Student: The target is a DinB-like domain-containing protein from Bacteroidota: MKQVKWFDRKFEFTSEQNILPSIIARLEGTPIRLNHKIGLIPKEHLTVQHEEKWSIQENIGHLVDLEPLWQDRLGDILGGAEYLRTADLENKKTDAAGHNEKDVNQLLFDFQNLRKTTVAQLTQLNEEDAFKYALHPRLHQPMRVVDLFLFVAEHDDHHLARISELNKLLQDK

The starting design is a 64-residue minibinder: EKSPAEEELDRLVAEAVHGVKNAEELAAVIAEVRKFLESVGDDSEEGQMILQGLRNALAQFQRR

Predicted complex (target, then binder):
């Protein structure tokens, strides 16, 4: 089953309900689901790039590369910044990182530890904090804590599904 | 320093925010933004975040 392309994936930032507790549960679950999936995939499949797109291992490394950005943007909101810090449009950090040359278990460990820090920061927040915001630097629109981490949860799910898609493609060949 | 890709994205977003008069024009600019972002790289997180913000704005136009 082919998932919707990343840029066609739709989700809304309009909820007035405090859904941050359910978002935290999703975020906490990502390292667990990822470790389970990777444990079932032959090592020789992990670094294969299909149609010049990122490999399974590069998808994992991408999650590692971005987690500090999410932590830093959370800090921007909680610290009262007017704008979220800017971010790399083109994912140059991931392209330059050489993730296929790394140990996949180290990448999984790094992601797990980074996400554990993020989850710890989020679980200390109260409901007022969940609705604090800063403006997106290009949109000039509010991004609340709940919006930012809904985005992260949707992003996690997209990459987990991409990993499953790649594994299936490589099994069928 | 802004890259040429970042300058073009900023131009398209500015058109969407300030230049459109109705939902049809906004939808057309969103389609241009999506096409541009795919040409730069089809996995950009910042690009998707921008698309979601513009789509939310389109939904508000369509409620009017």
């Amino acid at each position: 089953m082919k998932q919707v392309k990343w840029f066609d994936r739709k989700f809304e930032f309009t909820s007035e309900q405090n859904i941050l507790p359910s978002i935290i549960a999703r975020l906490e679950g990502t390292p667990i689901r990822l470790n389970h999936k990777i444990g079932l995939i032959p090592k020789e499949h992990l670094t294969v790039q299909h149609e010049e797109k990122w490999s399974i291992q590069e998808n994992i490394g991408h999650l590692v590369d971005l987690e500090p950005l999410w932590q830093d943007r959370l800090g921007d909101i909680l610290g009262g910044a007017e704008y979220l810090r800017t971010a790399d449009l083109e994912n140059k950090k991931t392209d330059a990182a050489g993730h296929n040359e790394k140990d996949v278990n180290q990448l999984l460990f790094d992601f797990q530890n980074l996400r554990k820090t993020t989850v710890a920061q989020l679980t200390q927040l109260n409901e007022e904090d969940a609705f604090k915001y800063a403006l997106h630097p290009r949109l000039h629109q509010p991004m609340r804590v709940v919006d930012l981490f809904l985005f992260v949860a949707e992003h996690d799910d997209h990459h987990l599904a991409r990993i499953s898609e790649l594994n299936k493609l490589l099994q069928d060949k | 320093e802004k890259s040429p890709a970042e300058e073009e994205l900023d131009r398209l977003v500015a058109e969407a925010v300030h230049g459109v008069k109705n939902a049809e024009e906004l939808a057309a600019v969103i389609a241009e933004v999506r096409k541009f972002l795919e040409s730069v790289g089809d996995d950009s997180e910042e690009g998707q975040m921008i698309l979601q913000g513009l789509r939310n704005a389109l939904a508000q136009f369509q409620r009017r």

Where do they meet?

Tutor: The binder's third helix lies against target Trp6, Phe7, Leu66, Trp70, Phe151 and several histidines. Its other helices and a loop reach target residues including Lys53, Leu89 and Arg138. All structures and shifts in binding here are computed, with none confirmed by measurement. Each variant builds on the baseline, the best design so far.

Student: Binder Glu38 pairs with target Lys5, while binder Glu46 pairs with target Arg73 and hydrogen-bonds to His136. Can I make Glu38→Asp + Glu46→Lys without losing binding?

Tutor: No, predicted binding drops sharply, and no reliable bound arrangement emerges. Lysine may be repelled by target Arg73, though either change could contribute.

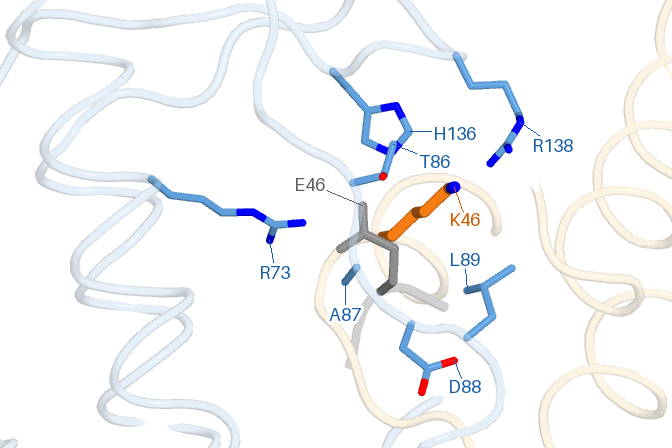
Glu46→Lys near target Arg73 and His136, with the old side chain gray, the new one orange and target residues blue. Each close-up shows one of several predicted models, with close polar atoms joined by dashes; the text goes by what most predictions agree on, which may be fewer bonds.

Student: Binder Leu9 touches target Leu89, and binder Gln48 hydrogen-bonds to the target backbone at Trp6 and Arg9. Is Leu9→Asn + Gln48→Met predicted to bind more strongly?

Tutor: No, it is predicted to bind more weakly. Methionine trades those hydrogen bonds for wider packing that reaches target Phe11. Asparagine still meets target Leu89, but a polar amide probably suits that greasy neighbor poorly.

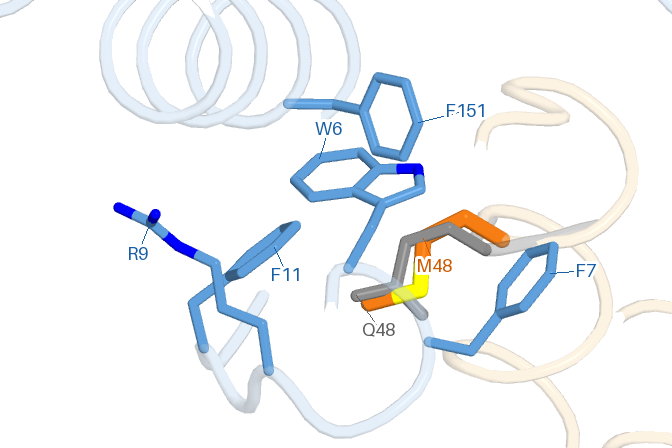
Gln48→Met among target Trp6, Phe7, Phe11 and Phe151.

Student: Binder Gly47 grazes target Phe7 and Leu89, next to the backbone-bonding glutamine. What does Gly47→Ser + Gln48→His do to engagement?

Tutor: The prediction is weaker engagement. Serine rests against target Phe7 and histidine keeps the backbone bonds, but contacts with target Lys53, Trp54 and Glu90 disappear. The added bulk may shift the neighboring binder loop.

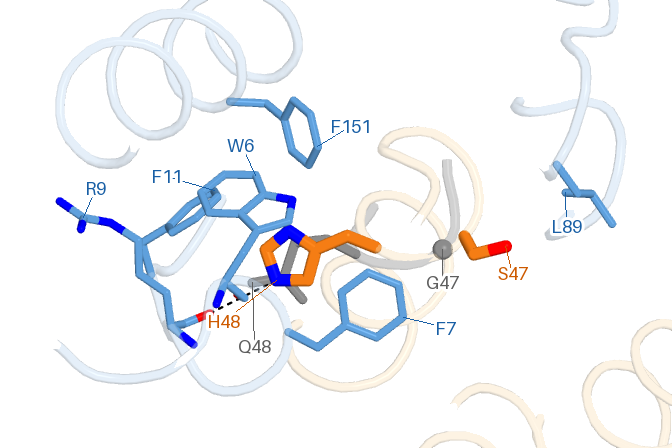
Gly47→Ser + Gln48→His beside target Trp6, Phe7 and Arg9.

Student: Binder Ile50 lies against target His136, Arg138 and Leu139, and binder Gln48 against target Trp6, Phe7 and Phe151. Is Gln48→Met + Ile50→Val positive, negative or null for affinity?

Tutor: Positive, by prediction, and this becomes the baseline. Methionine again spreads across the aromatic patch, while valine touches only target Arg138. Since Met48 also appears in a losing variant, its partner change evidently matters; the smaller valine may ease the helix's fit.

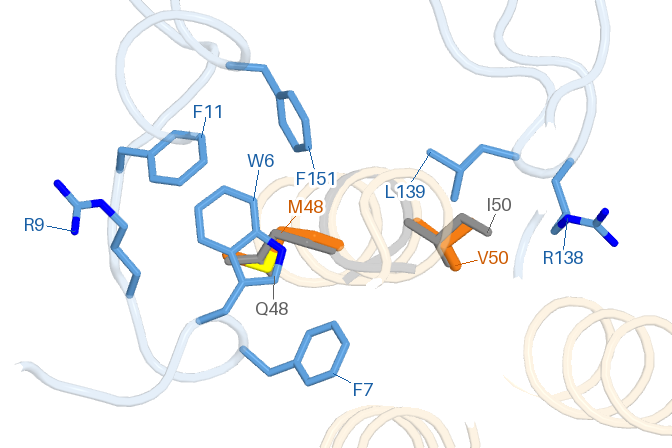
Gln48→Met + Ile50→Val with target Trp6, Phe11, Arg138 and Leu139.

Student: Binder Glu45 hydrogen-bonds to target His62, Asn91 and His155, and binder Met48 covers that aromatic patch. Does Glu45→Asp + Met48→Ile improve complementarity?

Tutor: No, modelled binding worsens. Aspartate keeps the histidine bonds but loses target Trp70 and Asn91, and isoleucine loses target Arg9 and Phe11. Both may fill their sites less well.

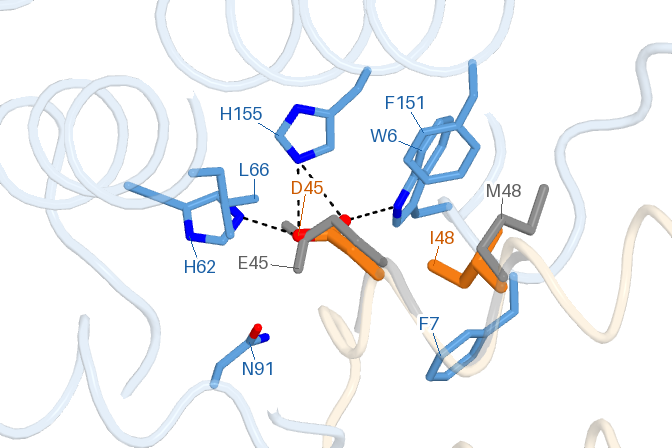
Glu45→Asp + Met48→Ile near target Trp6, His62, Phe151 and His155.

Student: Binder Glu45 also touches target Leu66, Trp70 and Phe151, while binder Ser3 skims target Glu90. Which binds more tightly, Ser3→Thr + Glu45→Val or the baseline?

Tutor: The variant is predicted to, so both changes carry forward. Valine gives up the hydrogen bonds but still nestles against target Leu66, Trp70, Phe151 and His155. This largely hydrophobic pocket may prefer a nonpolar group to a buried charge. Threonine only brushes target Lys92, though its share cannot be separated.

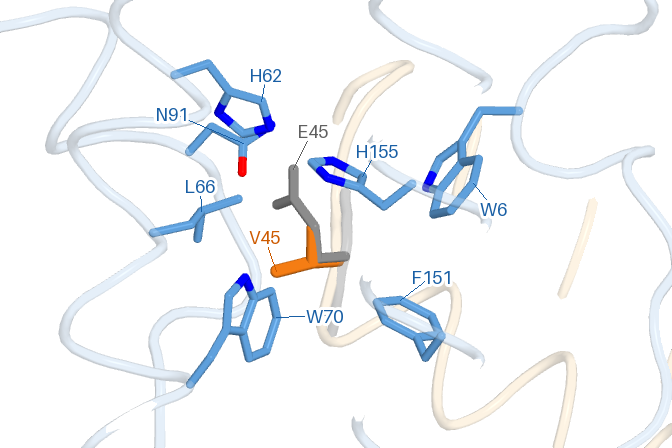
Glu45→Val among target Leu66, Trp70, Phe151 and His155.

Student: Binder Glu6 pairs with target Arg138, and binder Met49 contacts target Trp70, His136, Met143 and Phe151. Can I safely make Glu6→Asp + Met49→Glu?

Tutor: Yes, binding is expected to hold steady, and the baseline stays. Aspartate keeps the salt bridge. The new glutamate loses target Trp70 but bridges to Arg73 and hydrogen-bonds to His136, perhaps offsetting the lost packing.

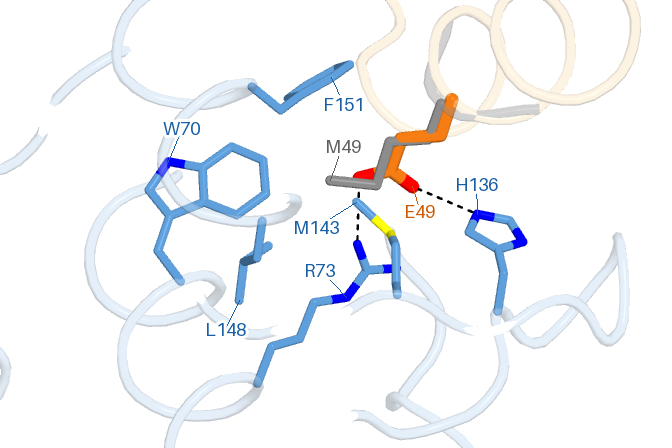
Met49→Glu near target Trp70, Arg73 and His136.

Student: Binder Asp42 pairs with target Lys53, and binder Val45 occupies the hydrophobic pocket. Is Asp42→Pro + Val45→Ala predicted to bind more strongly?

Tutor: No, predicted binding is far weaker, with no dependable placement on the target. Alanine may underfill the pocket, while proline removes a charge and constrains the loop. Either could be responsible.

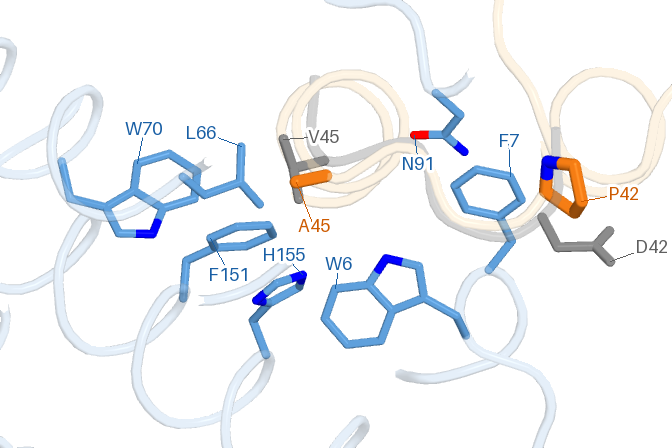
Asp42→Pro + Val45→Ala with target Leu66, Trp70 and Asn91.

Student: Binder Glu6 touches target Leu89 as well as Arg138. Binder Asp43 leans on target Trp54 and bonds through its backbone to target Asn91. What follows from Glu6→Val + Asp43→Ser?

Tutor: Weaker engagement is expected. Serine keeps those contacts and adds a hydrogen bond to target Asn91, but valine retains only target Leu89. The lost salt bridge is a plausible cost.

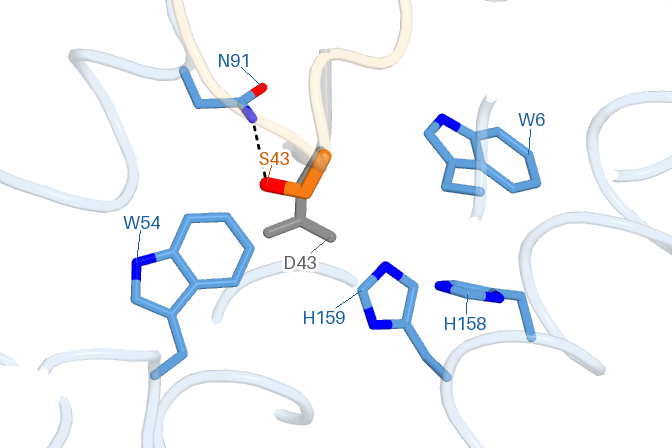
Asp43→Ser beside target Trp54 and Asn91.

Student: From those same contacts, how would you rate Glu6→Asp + Asp43→Ser for affinity?

Tutor: Null in the predictions, so neither change is kept. Serine behaves as before, while aspartate preserves the bridge to target Arg138. Only binder position 6 differs from the previous variant, which suggests that its negative charge matters.

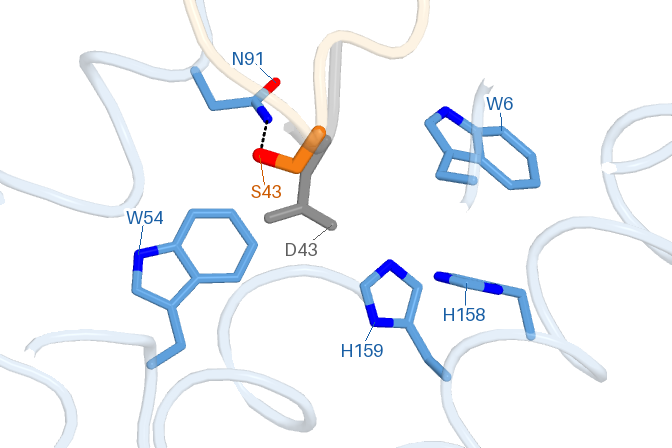
Asp43→Ser with target Trp54, Asn91 and His158.

Student: Binder Glu6 bridges to target Arg138 but sits near the target's like-charged Asp88, and binder Asp42 bridges to target Lys53. Does Glu6→Asp + Asp42→Glu improve the fit?

Tutor: Yes, computed binding improves, giving a new baseline. Both bridges survive. The shorter Asp6 avoids target Asp88, and the longer Glu42 also packs along target Lys53. Asp6 brings no net gain in its earlier pairings, which points toward Glu42 or the combination without settling it.

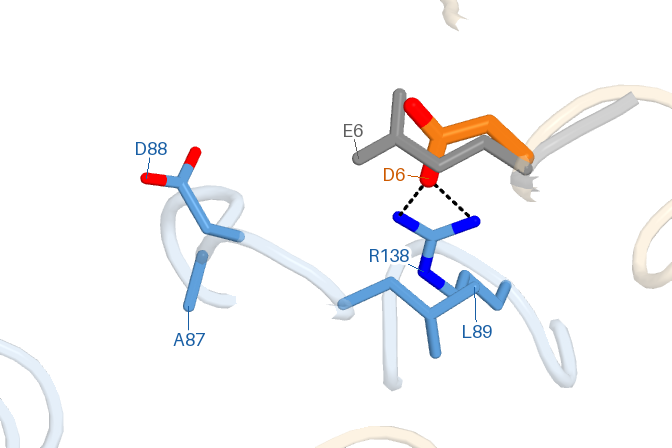
Glu6→Asp near target Asp88, Leu89 and Arg138.

Student: Binder Glu7 has no lasting target contact, and binder Gly41 just reaches target Phe7. Which binds more tightly, Glu7→Arg + Gly41→His or the baseline?

Tutor: Neither; they are predicted to be equivalent, so the baseline stands. Arginine finds no steady partner. Histidine meets target Trp54, Glu90 and Asn91, hydrogen-bonding to the last, while binder Val40 loses target Leu89. The gains and losses may cancel.

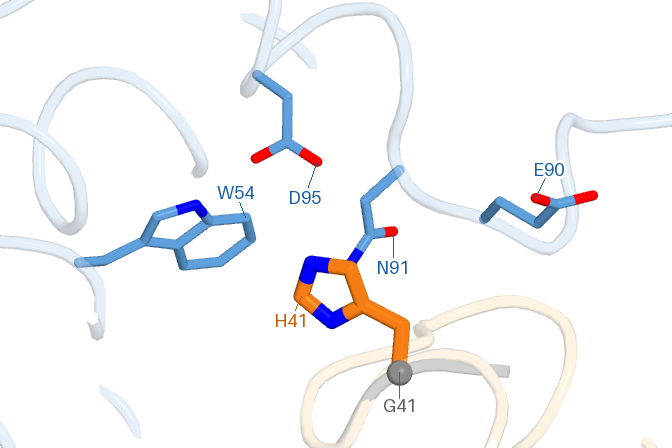
Gly41→His beside target Trp54, Glu90 and Asn91.

Student: Binder Ala57 makes only glancing contact with target Gln141, much as binder Gly41 does with target Phe7. Can I make Gly41→His + Ala57→Lys without a loss?

Tutor: Yes, predicted binding holds, though neither change is adopted. Histidine makes the same new contacts, and lysine remains at the fringe. These two histidine variants suggest that extra contacts need not improve a design.

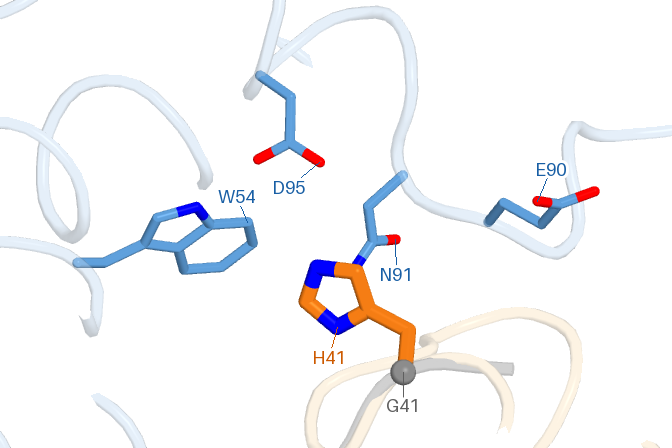
Gly41→His with target Trp54, Glu90, Asn91 and Asp95.

Student: Binder Ala5 brushes target Leu89 and Glu90, and binder Val50 now rests on target Arg138 and Leu139. Is Ala5→Val + Val50→Leu predicted to bind more strongly?

Tutor: No, the prediction is weaker binding. Both residues keep their neighbors, so their own contacts do not explain it. Packing slips elsewhere, at target Phe7, Lys53 and Leu89, perhaps because larger side chains nudge the binder.

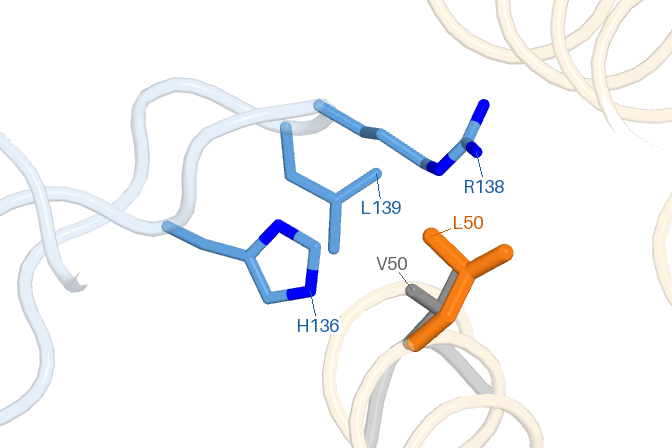
Val50→Leu near target His136, Arg138 and Leu139.

Student: Binder Asp10 forms a salt bridge with target Arg138, and binder Arg55 hydrogen-bonds to the target backbone at Phe7. What do you predict for Asp10→Asn + Arg55→His?

Tutor: Much weaker engagement is expected. Asparagine reduces the salt bridge to a hydrogen bond, while histidine loses the backbone bond and scarcely reaches target Lys10. Lost charge and lost reach may both contribute.

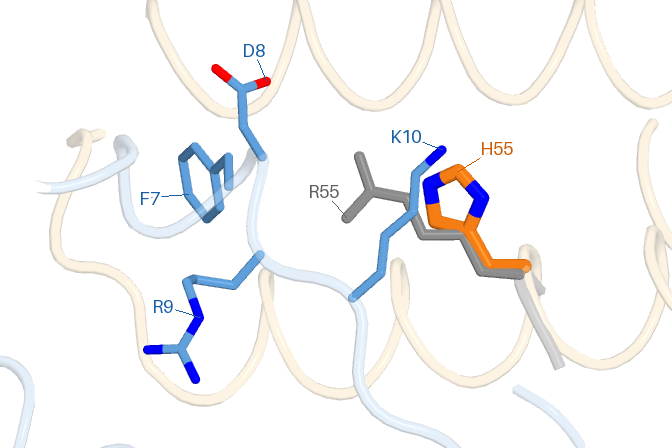
Arg55→His beside target Phe7, Asp8, Arg9 and Lys10.

Student: Binder Asp43 contacts target Trp54 and Asn91. Binder Gln52 lies against target Phe11 and Phe13, bonding to the former's backbone. How does Asp43→Glu + Gln52→Lys rate?

Tutor: Most likely null for predicted affinity, leaving the baseline in place. Both keep their contacts, and glutamate adds a hydrogen bond to target His158. Binder Met48 and Met49 lose some packing, which may offset it.

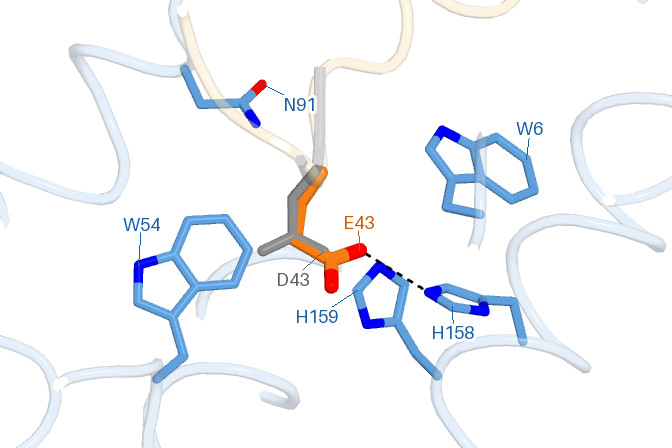
Asp43→Glu near target Trp54, Asn91 and His158.

Student: Which design comes out best overall?

Tutor: The one carrying Ser3→Thr + Glu6→Asp + Asp42→Glu + Glu45→Val + Gln48→Met + Ile50→Val. Its interface is confidently modelled, and it is predicted to bind far better than the start: EKTPADEELDRLVAEAVHGVKNAEELAAVIAEVRKFLESVGEDSVEGMMVLQGLRNALAQFQRR

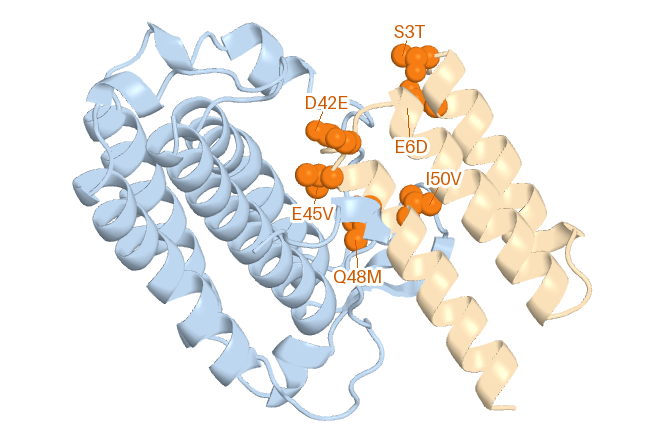
The whole final complex, with the target pale blue, the binder pale orange and side chains that differ from the start as orange spheres.

Student: So what does this target want from a binder?

Tutor: The predictions favor a nonpolar core on the binder's third helix: Val45 in the pocket of target Leu66, Trp70 and Phe151, flexible Met48 across target Trp6, Phe7 and Phe11, and compact Val50 beside target Arg138 and Leu139.

Around it, they favor acids facing the target's positive charges: binder Asp6 and Asp10 at target Arg138, binder Glu42 at target Lys53, and binder Glu46 at target Arg73. The binder's long Arg55 reaches the target backbone. Binder positions 41, 43, 49 and 52 appear to tolerate the replacements tried.

Because the changes come in pairs, individual blame is mostly inference. Still, the predictions argue against removing or reversing those acidic charges, shrinking position 45 to alanine, and putting asparagine at 9, proline at 42, serine at 47, histidine or isoleucine at 48, leucine at 50 or histidine at 55.